Biochemist: The target is a bacterial DUF4287 domain-containing protein.

Target sequence: MIRTMNIEAIERGIGRSWTEVEKFLASIDAKEKSHKEIAQALQDAGLAKDWWAQSATVAFEQLIGRRVPGQDCDGRFQTSASKTVAGTMDEARDKWVALIGTAEDFSGVGISRGPELSETDKWRYWRCGLADGSRVNVNIYEKAPGKSALSLQHEKLETPEQLDHWKSFWKATLGQLS

Starting minibinder, our first baseline: MKWEYLFYLEKDYENAEDALEKAKKFFKKVKGSKNVKIDKPFVYFIMDDGQKYRASPNGRSVDVYQLVED

Predicted starting complex, target first:
């Protein structure tokens, strides 16, 4: 498995050797901790922060062989799909809501929360929780004059095997928008 | 090539009038970042080792993706 994080770049970014970082991580038994716990520990110790705390955590996970492509900080997964449609953000939102209609599930997974609509001046949001604990967010924005984009994220999925299914499902669903 | 989710950063831009501009300003300050540009809904940038990234505000976090080989 090929590593994608550059250790030398991390050392330059934090001003510390990787050996020093590894000593700290060993001292807290980091391989028994979650990604989020490791990143927080690095920040609490003053060894790295923000971007560099996350980068060092990913590098450590890659080195110990536990990094799964697409896995988030909480050990779950997400996928995305998008569609651009003619019209305003309000028109795009209304098309999406009309398409979804009175749906009670998506692909056999029941809706457990929402859907809920909200907005700011530049965004329209649609949010939905599913019975398996996953969440679906649609963020709608003006891509260009007379064109709006719907950006869908399906997050908190428990397994990587679900990613291809949901990506195909949402691509097909969004493809129904004209 | 594909954009692979990498991690999130805790940045509370939820109520910001222009969350992408705030994110752009943050990534411009990350040591080693360059070519920081907005292309909705993302901020794109390159690190000094040549790796390419994009990031998107999502409520109280900023989701970060890395460009990787298929």
């Amino acid at each position: 498995m090929i590593r994608t994080m550059n250790i030398e770049a991390i050392e330059r970014g934090i001003g510390r050797s990787w050996t020093e970082v590894e000593k700290f991580l060993a001292s807290i038994d980091a391989k028994e901790k979650s990604h989020k716990e490791i990143a927080q520990a690095l920040q609490d110790a003053g060894l790295a922060k923000d971007w560099w705390a996350q980068s060092a955590t990913v590098a450590f996970e890659q080195l110990i062989g536990r990094r799964v492509p697409g896995q988030d900080c909480d050990g779950r997964f997400q996928t995305s799909a998008s569609k651009t449609v003619a019209g305003t953000m309000d028109e795009a939102r209304d098309k999406w809501v009309a398409l979804i209609g009175t749906a009670e599930d998506f692909s056999g997974v029941g809706i457990s929360r929402g859907p809920e609509l909200s907005e700011t001046d530049k965004w329209r949001y649609w949010r939905c929780g599913l019975a398996d604990g996953s969440r679906v967010n649609v963020n709608i924005y003006e891509k260009a004059p007379g064109k709006s984009a719907l950006s869908l994220q399906h997050e908190k999925l428990e397994t990587p095997e679900q990613l291809d299914h949901w990506k195909s499902f949402w691509k097909a669903t969004l493809g129904q928008l004209s | 090539m594909k954009w692979e989710y990498l991690f999130y950063l805790e940045k509370d831009y939820e109520n910001a009038e222009d969350a992408l501009e705030k994110a752009k300003k943050f990534f411009k300050k990350v040591k080693g970042s360059k070519n920081v540009k907005i292309d909705k809904p993302f901020v794109y940038f390159i690190m000094d080792d040549g790796q390419k990234y994009r990031a998107s505000p999502n409520g109280r976090s900023v989701d970060v993706y890395q460009l990787v080989e298929d």

What is the site like?

Structural biologist: It spans target helices bearing Trp51, Trp52 and Ser55, strands bearing Gln78 and Tyr141, and nearby loops. All structures and outcomes here are computed predictions, not measurements.

Biochemist: Does Glu17Asp improve the binder's affinity?

Structural biologist: No, predicted affinity drops. The shorter loop residue settles against target Lys122, which glutamate only grazes, but binder Met47 loses target Trp51, a possible cause.

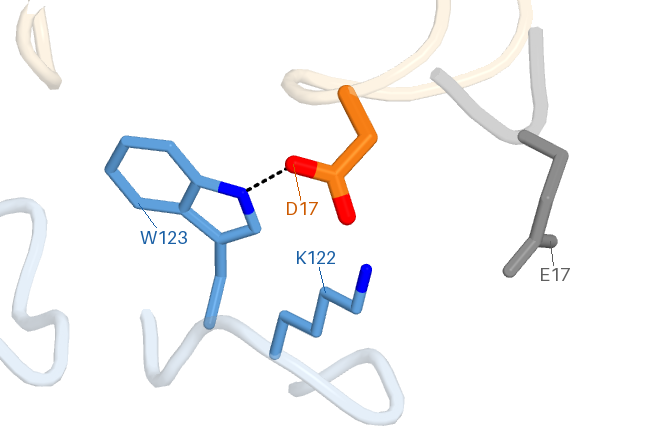
Glu17Asp near target Lys122 and Trp123, with the old side chain gray, the new one orange and target residues blue. Only one of the repeated predictions is pictured each time, with dashes for its possible hydrogen bonds; some don't hold up in repeat predictions, and the text doesn't count them.

Biochemist: I need a design at least as good as the baseline. Does Glu4Arg + Asp48Gln qualify?

Structural biologist: No, it is predicted to fall far short. Position 4, on the first strand, leaves target Pro69. Loop position 48 trades its salt bridge with target Arg12 for a hydrogen bond to Ala9's backbone and contact with Trp52. Losing the charge pair may hurt, but either substitution could be responsible.

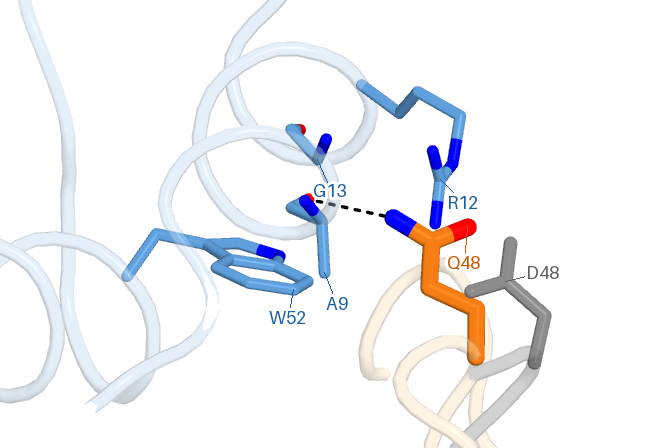
Asp48Gln with target Ala9, Arg12, Gly13 and Trp52.

Biochemist: Is Lys2Tyr predicted to bind more strongly?

Structural biologist: No, it appears comparable. Neither side chain, at the start of the first strand, keeps contact with the target. Lys2 stays.

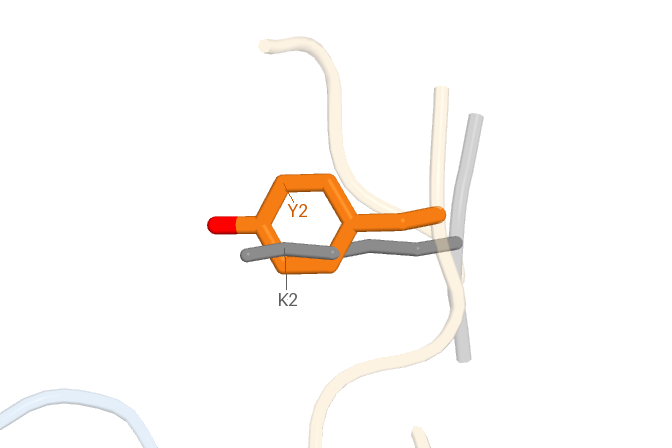
Lys2Tyr, with no target residue close enough to draw.

Biochemist: What does Lys11His do to complex formation?

Structural biologist: It is predicted to disfavor it. Neither loop residue steadily touches the target. Binder Leu6 and Asp49 lose target Val58 and Ala9 respectively, with no clear link to the substitution.

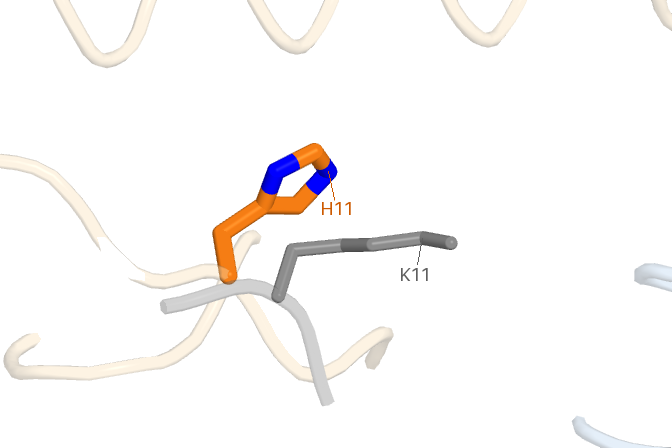
Lys11His, with no target residue nearby.

Biochemist: Does Leu9Ile improve affinity?

Structural biologist: No, computed affinity falls. Isoleucine reaches target Trp51 from the first strand, where leucine has no steady partner, so the contacts don't explain the loss.

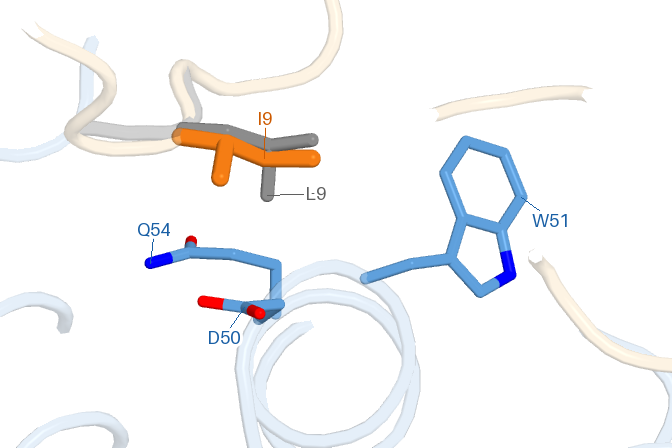
Leu9Ile with target Asp50, Trp51 and Gln54.

Biochemist: Is Glu4Gln at least as good as the baseline?

Structural biologist: Yes, it is predicted to match it, though it isn't adopted. The neutral amide keeps target Pro69 and adds Gly70, while binder Leu6 loses target Val58.

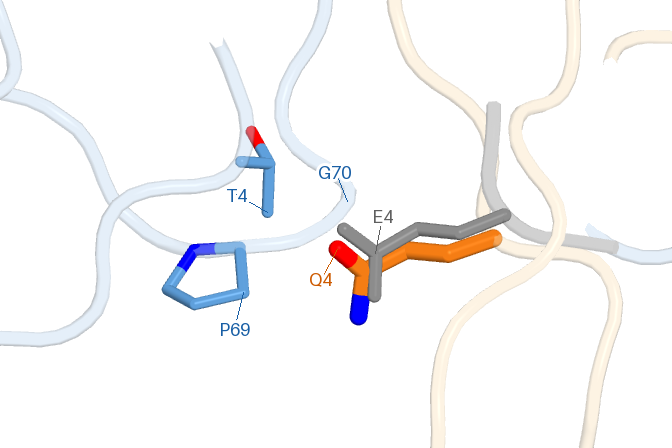
Glu4Gln with target Thr4, Pro69 and Gly70.

Biochemist: Is Leu6Tyr expected to bind more strongly?

Structural biologist: Yes, modelled binding is stronger, making this the baseline. On the first strand, leucine touches target Val58 and has a backbone hydrogen bond with Arg67. Tyrosine loses that bond but keeps Val58, rests against Trp51 and hydrogen-bonds to Ser55. A ring tipped with a hydroxyl plausibly suits this hydrophobic patch with its one polar partner.

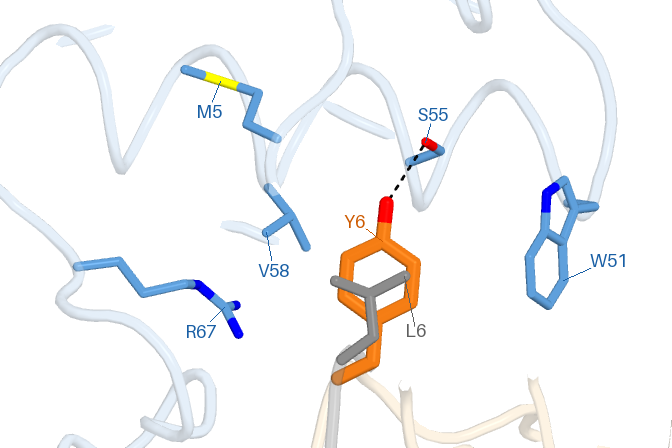
Leu6Tyr with target Met5, Trp51, Ser55, Val58 and Arg67.

Biochemist: How does Lys11Gly affect complex formation?

Structural biologist: It is predicted to disfavor it strongly. A glancing contact with target Asp50 disappears, the binder shifts, and contacts with target Gly70, Ser55 and Trp52 are lost. Since histidine also does worse, lysine may help maintain the loop's shape.

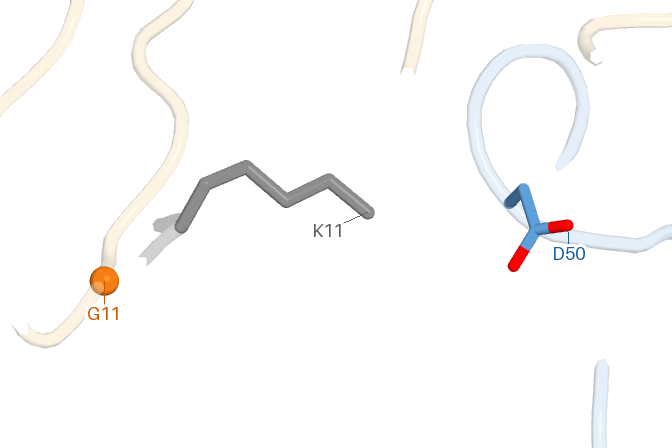
Lys11Gly beside target Asp50.

Biochemist: Does Tyr5Phe + Asp39Ser raise affinity?

Structural biologist: No, predicted affinity declines. The first-strand ring keeps target Asp72 and Gln78 and adds Gly70 and Gln71, while position 39, on the second strand, stops brushing target Lys143. Binder Tyr6 loses its bond to Ser55, which may matter, but neither substitution can be singled out.

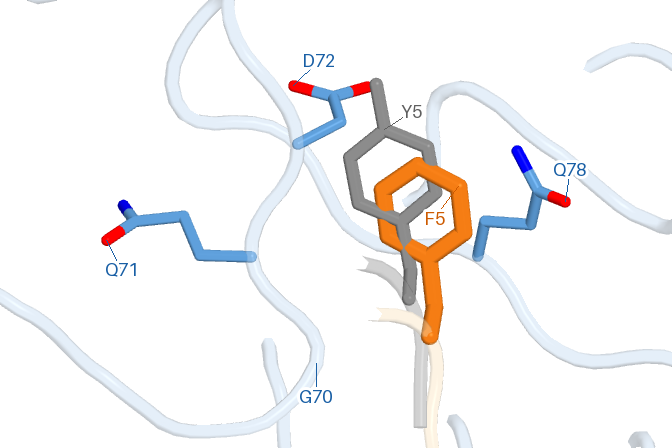
Tyr5Phe with target Gly70, Gln71, Asp72 and Gln78.

Biochemist: Does Glu4Gln + Glu17Asp at least equal the baseline?

Structural biologist: Yes, it is predicted to surpass it, and both are carried forward. Gln4 touches target Pro69 and Gly70, as glutamate now does, and Asp17 skims Trp123 as well as Lys122. That hardly explains the gain. Singly, before Leu6Tyr, the substitutions are neutral and harmful respectively, so their effect seems to depend on each other or on Tyr6.

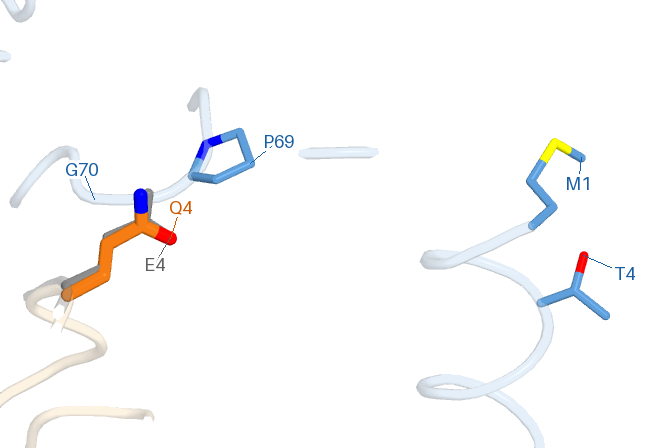
Glu4Gln with target Met1, Thr4, Pro69 and Gly70.

Biochemist: Is Phe45Asn predicted to bind more tightly?

Structural biologist: No, modelled binding is weaker. Phenylalanine on the third strand lies against target Trp51, whereas small, polar asparagine makes no lasting contact. Binder Met47 also loses Trp51, suggesting that the hydrophobic cover loosens.

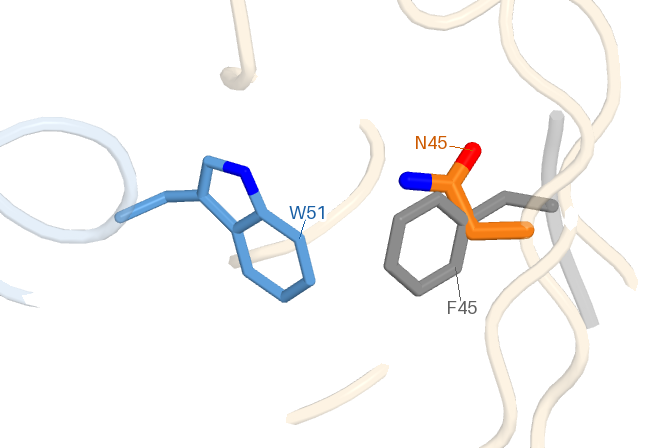
Phe45Asn beside target Trp51.

Biochemist: What is the prediction for complex formation with Tyr53Val?

Structural biologist: It is predicted to be disfavored. Valine still meets target Trp51 from the fourth strand, but binder Met47 no longer does. The larger ring may hold that cluster together.

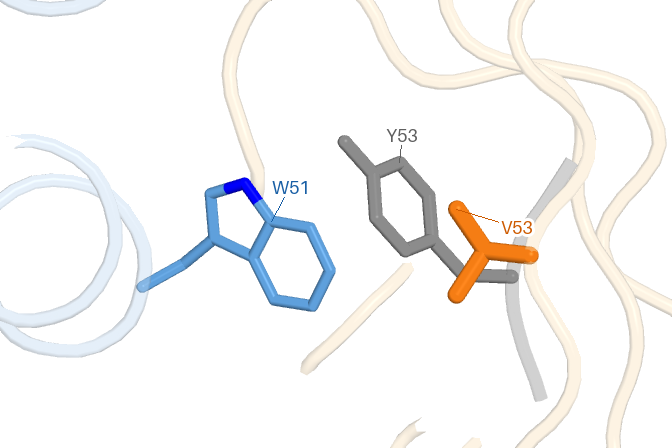
Tyr53Val beside target Trp51.

Biochemist: Does Tyr65Met improve affinity?

Structural biologist: No, predicted affinity is steady, and Tyr65 stays. Methionine on the fifth strand keeps the packing against target Gln78 without tyrosine's hydrogen bond, so that bond seems dispensable.

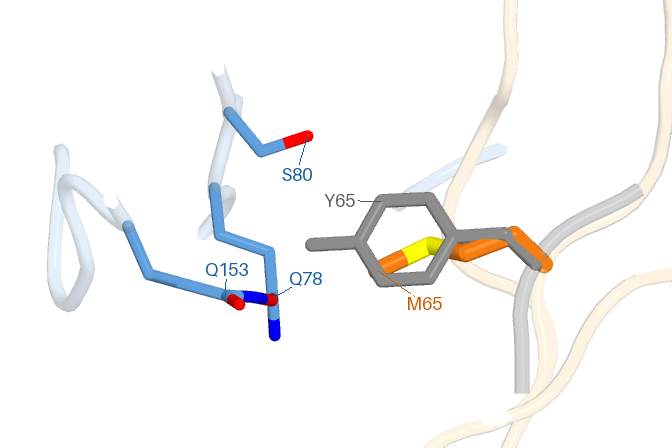
Tyr65Met with target Gln78, Ser80 and Gln153.

Biochemist: Does Phe45Leu hold level with the baseline?

Structural biologist: No, it is predicted to fall far below it. Leucine still touches target Trp51, but binder Met47 loses that contact, and binder Lys40 loses its backbone hydrogen bond with target Tyr141. Hydrophobicity alone seems insufficient, and the ring's size or flatness probably matters.

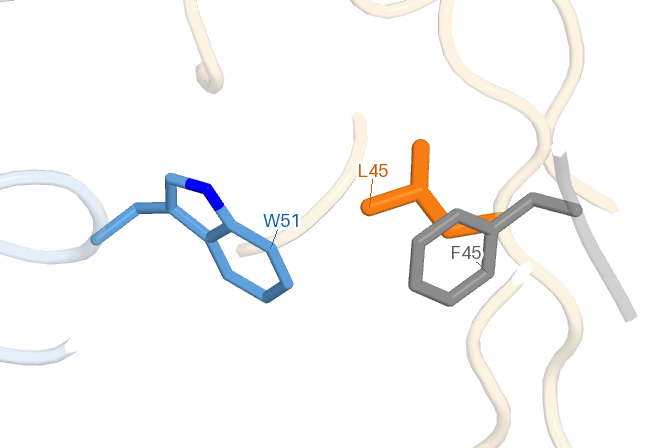
Phe45Leu beside target Trp51.

Biochemist: Is Leu9Ala + Lys40Glu expected to bind more strongly?

Structural biologist: No, it is expected to bind more weakly. Alanine gives up light contacts with target Trp51 and Gln54. At loop position 40, glutamate still touches and hydrogen-bonds to target Tyr141 but loses Trp123. Binder Val30 also leaves Trp51. The two substitutions' effects can't be separated.

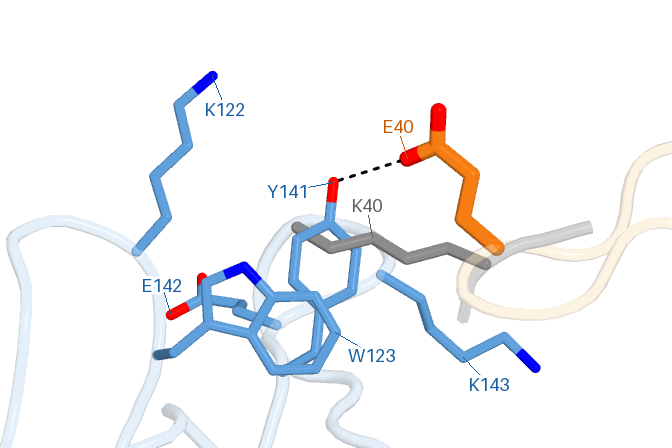
Lys40Glu with target Lys122, Trp123, Tyr141, Glu142 and Lys143.

Biochemist: How does Lys40Pro affect complex formation?

Structural biologist: It is predicted to favor it, and this becomes the baseline. Proline exchanges lysine's contacts with target Trp123 and Tyr141 for packing against Lys143. Binder Leu9, Leu20 and Pro41 gain target Trp51, Tyr141 and Ala149 respectively. Proline restricts the backbone, which may seat the loop more favorably.

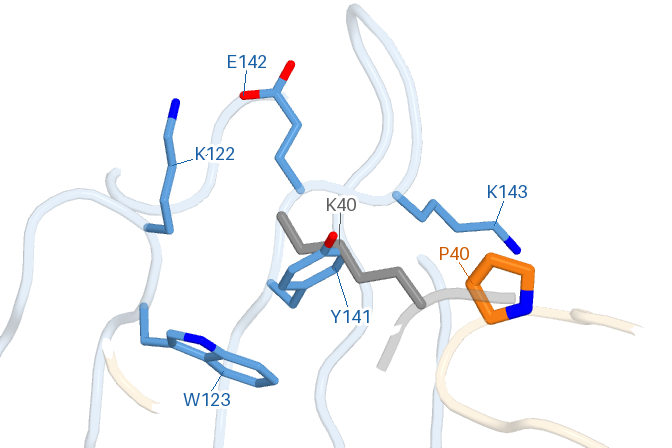
Lys40Pro with target Lys122, Trp123, Tyr141, Glu142 and Lys143.

Biochemist: Which design is best overall?

Structural biologist: Glu4Gln + Leu6Tyr + Glu17Asp + Lys40Pro. It is predicted to be far better than the start, with a confidently modelled interface.

Final sequence: MKWQYYFYLEKDYENADDALEKAKKFFKKVKGSKNVKIDPPFVYFIMDDGQKYRASPNGRSVDVYQLVED

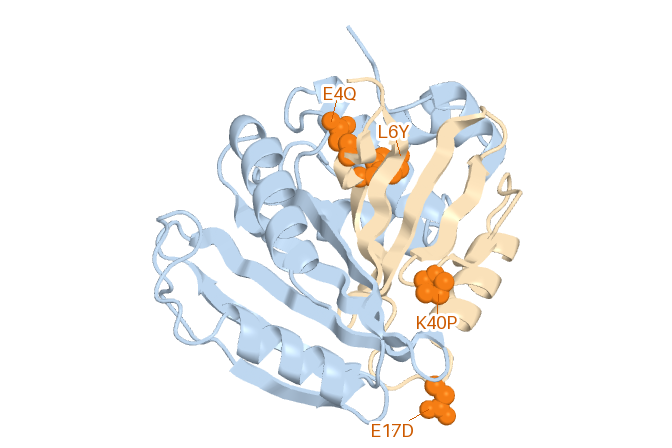
The final complex, with the target pale blue, the binder pale orange and substituted side chains as orange spheres.

Biochemist: So what does this target want from a binder?

Structural biologist: The predictions favor a hydrophobic, largely aromatic enclosure for target Trp51. That means rings at binder Phe45 and Tyr53, and Tyr6, which also bonds to target Ser55. Binder Phe7, Leu9, Phe27, Val30, Met47 and Val64 complete it, and every design that parts Met47 from Trp51 fares worse.

Elsewhere on the binder, they favor proline at 40, lysine at 11, and Gln4 with Asp17 alongside Tyr6. Position 2 tolerates tyrosine, and 65 tolerates methionine. They argue against shrinking the rings at 45 and 53 or putting isoleucine at 9. Less certainly, since the evidence comes from paired substitutions, they favor keeping Tyr5, Asp39 and the salt bridge from Asp48 to target Arg12.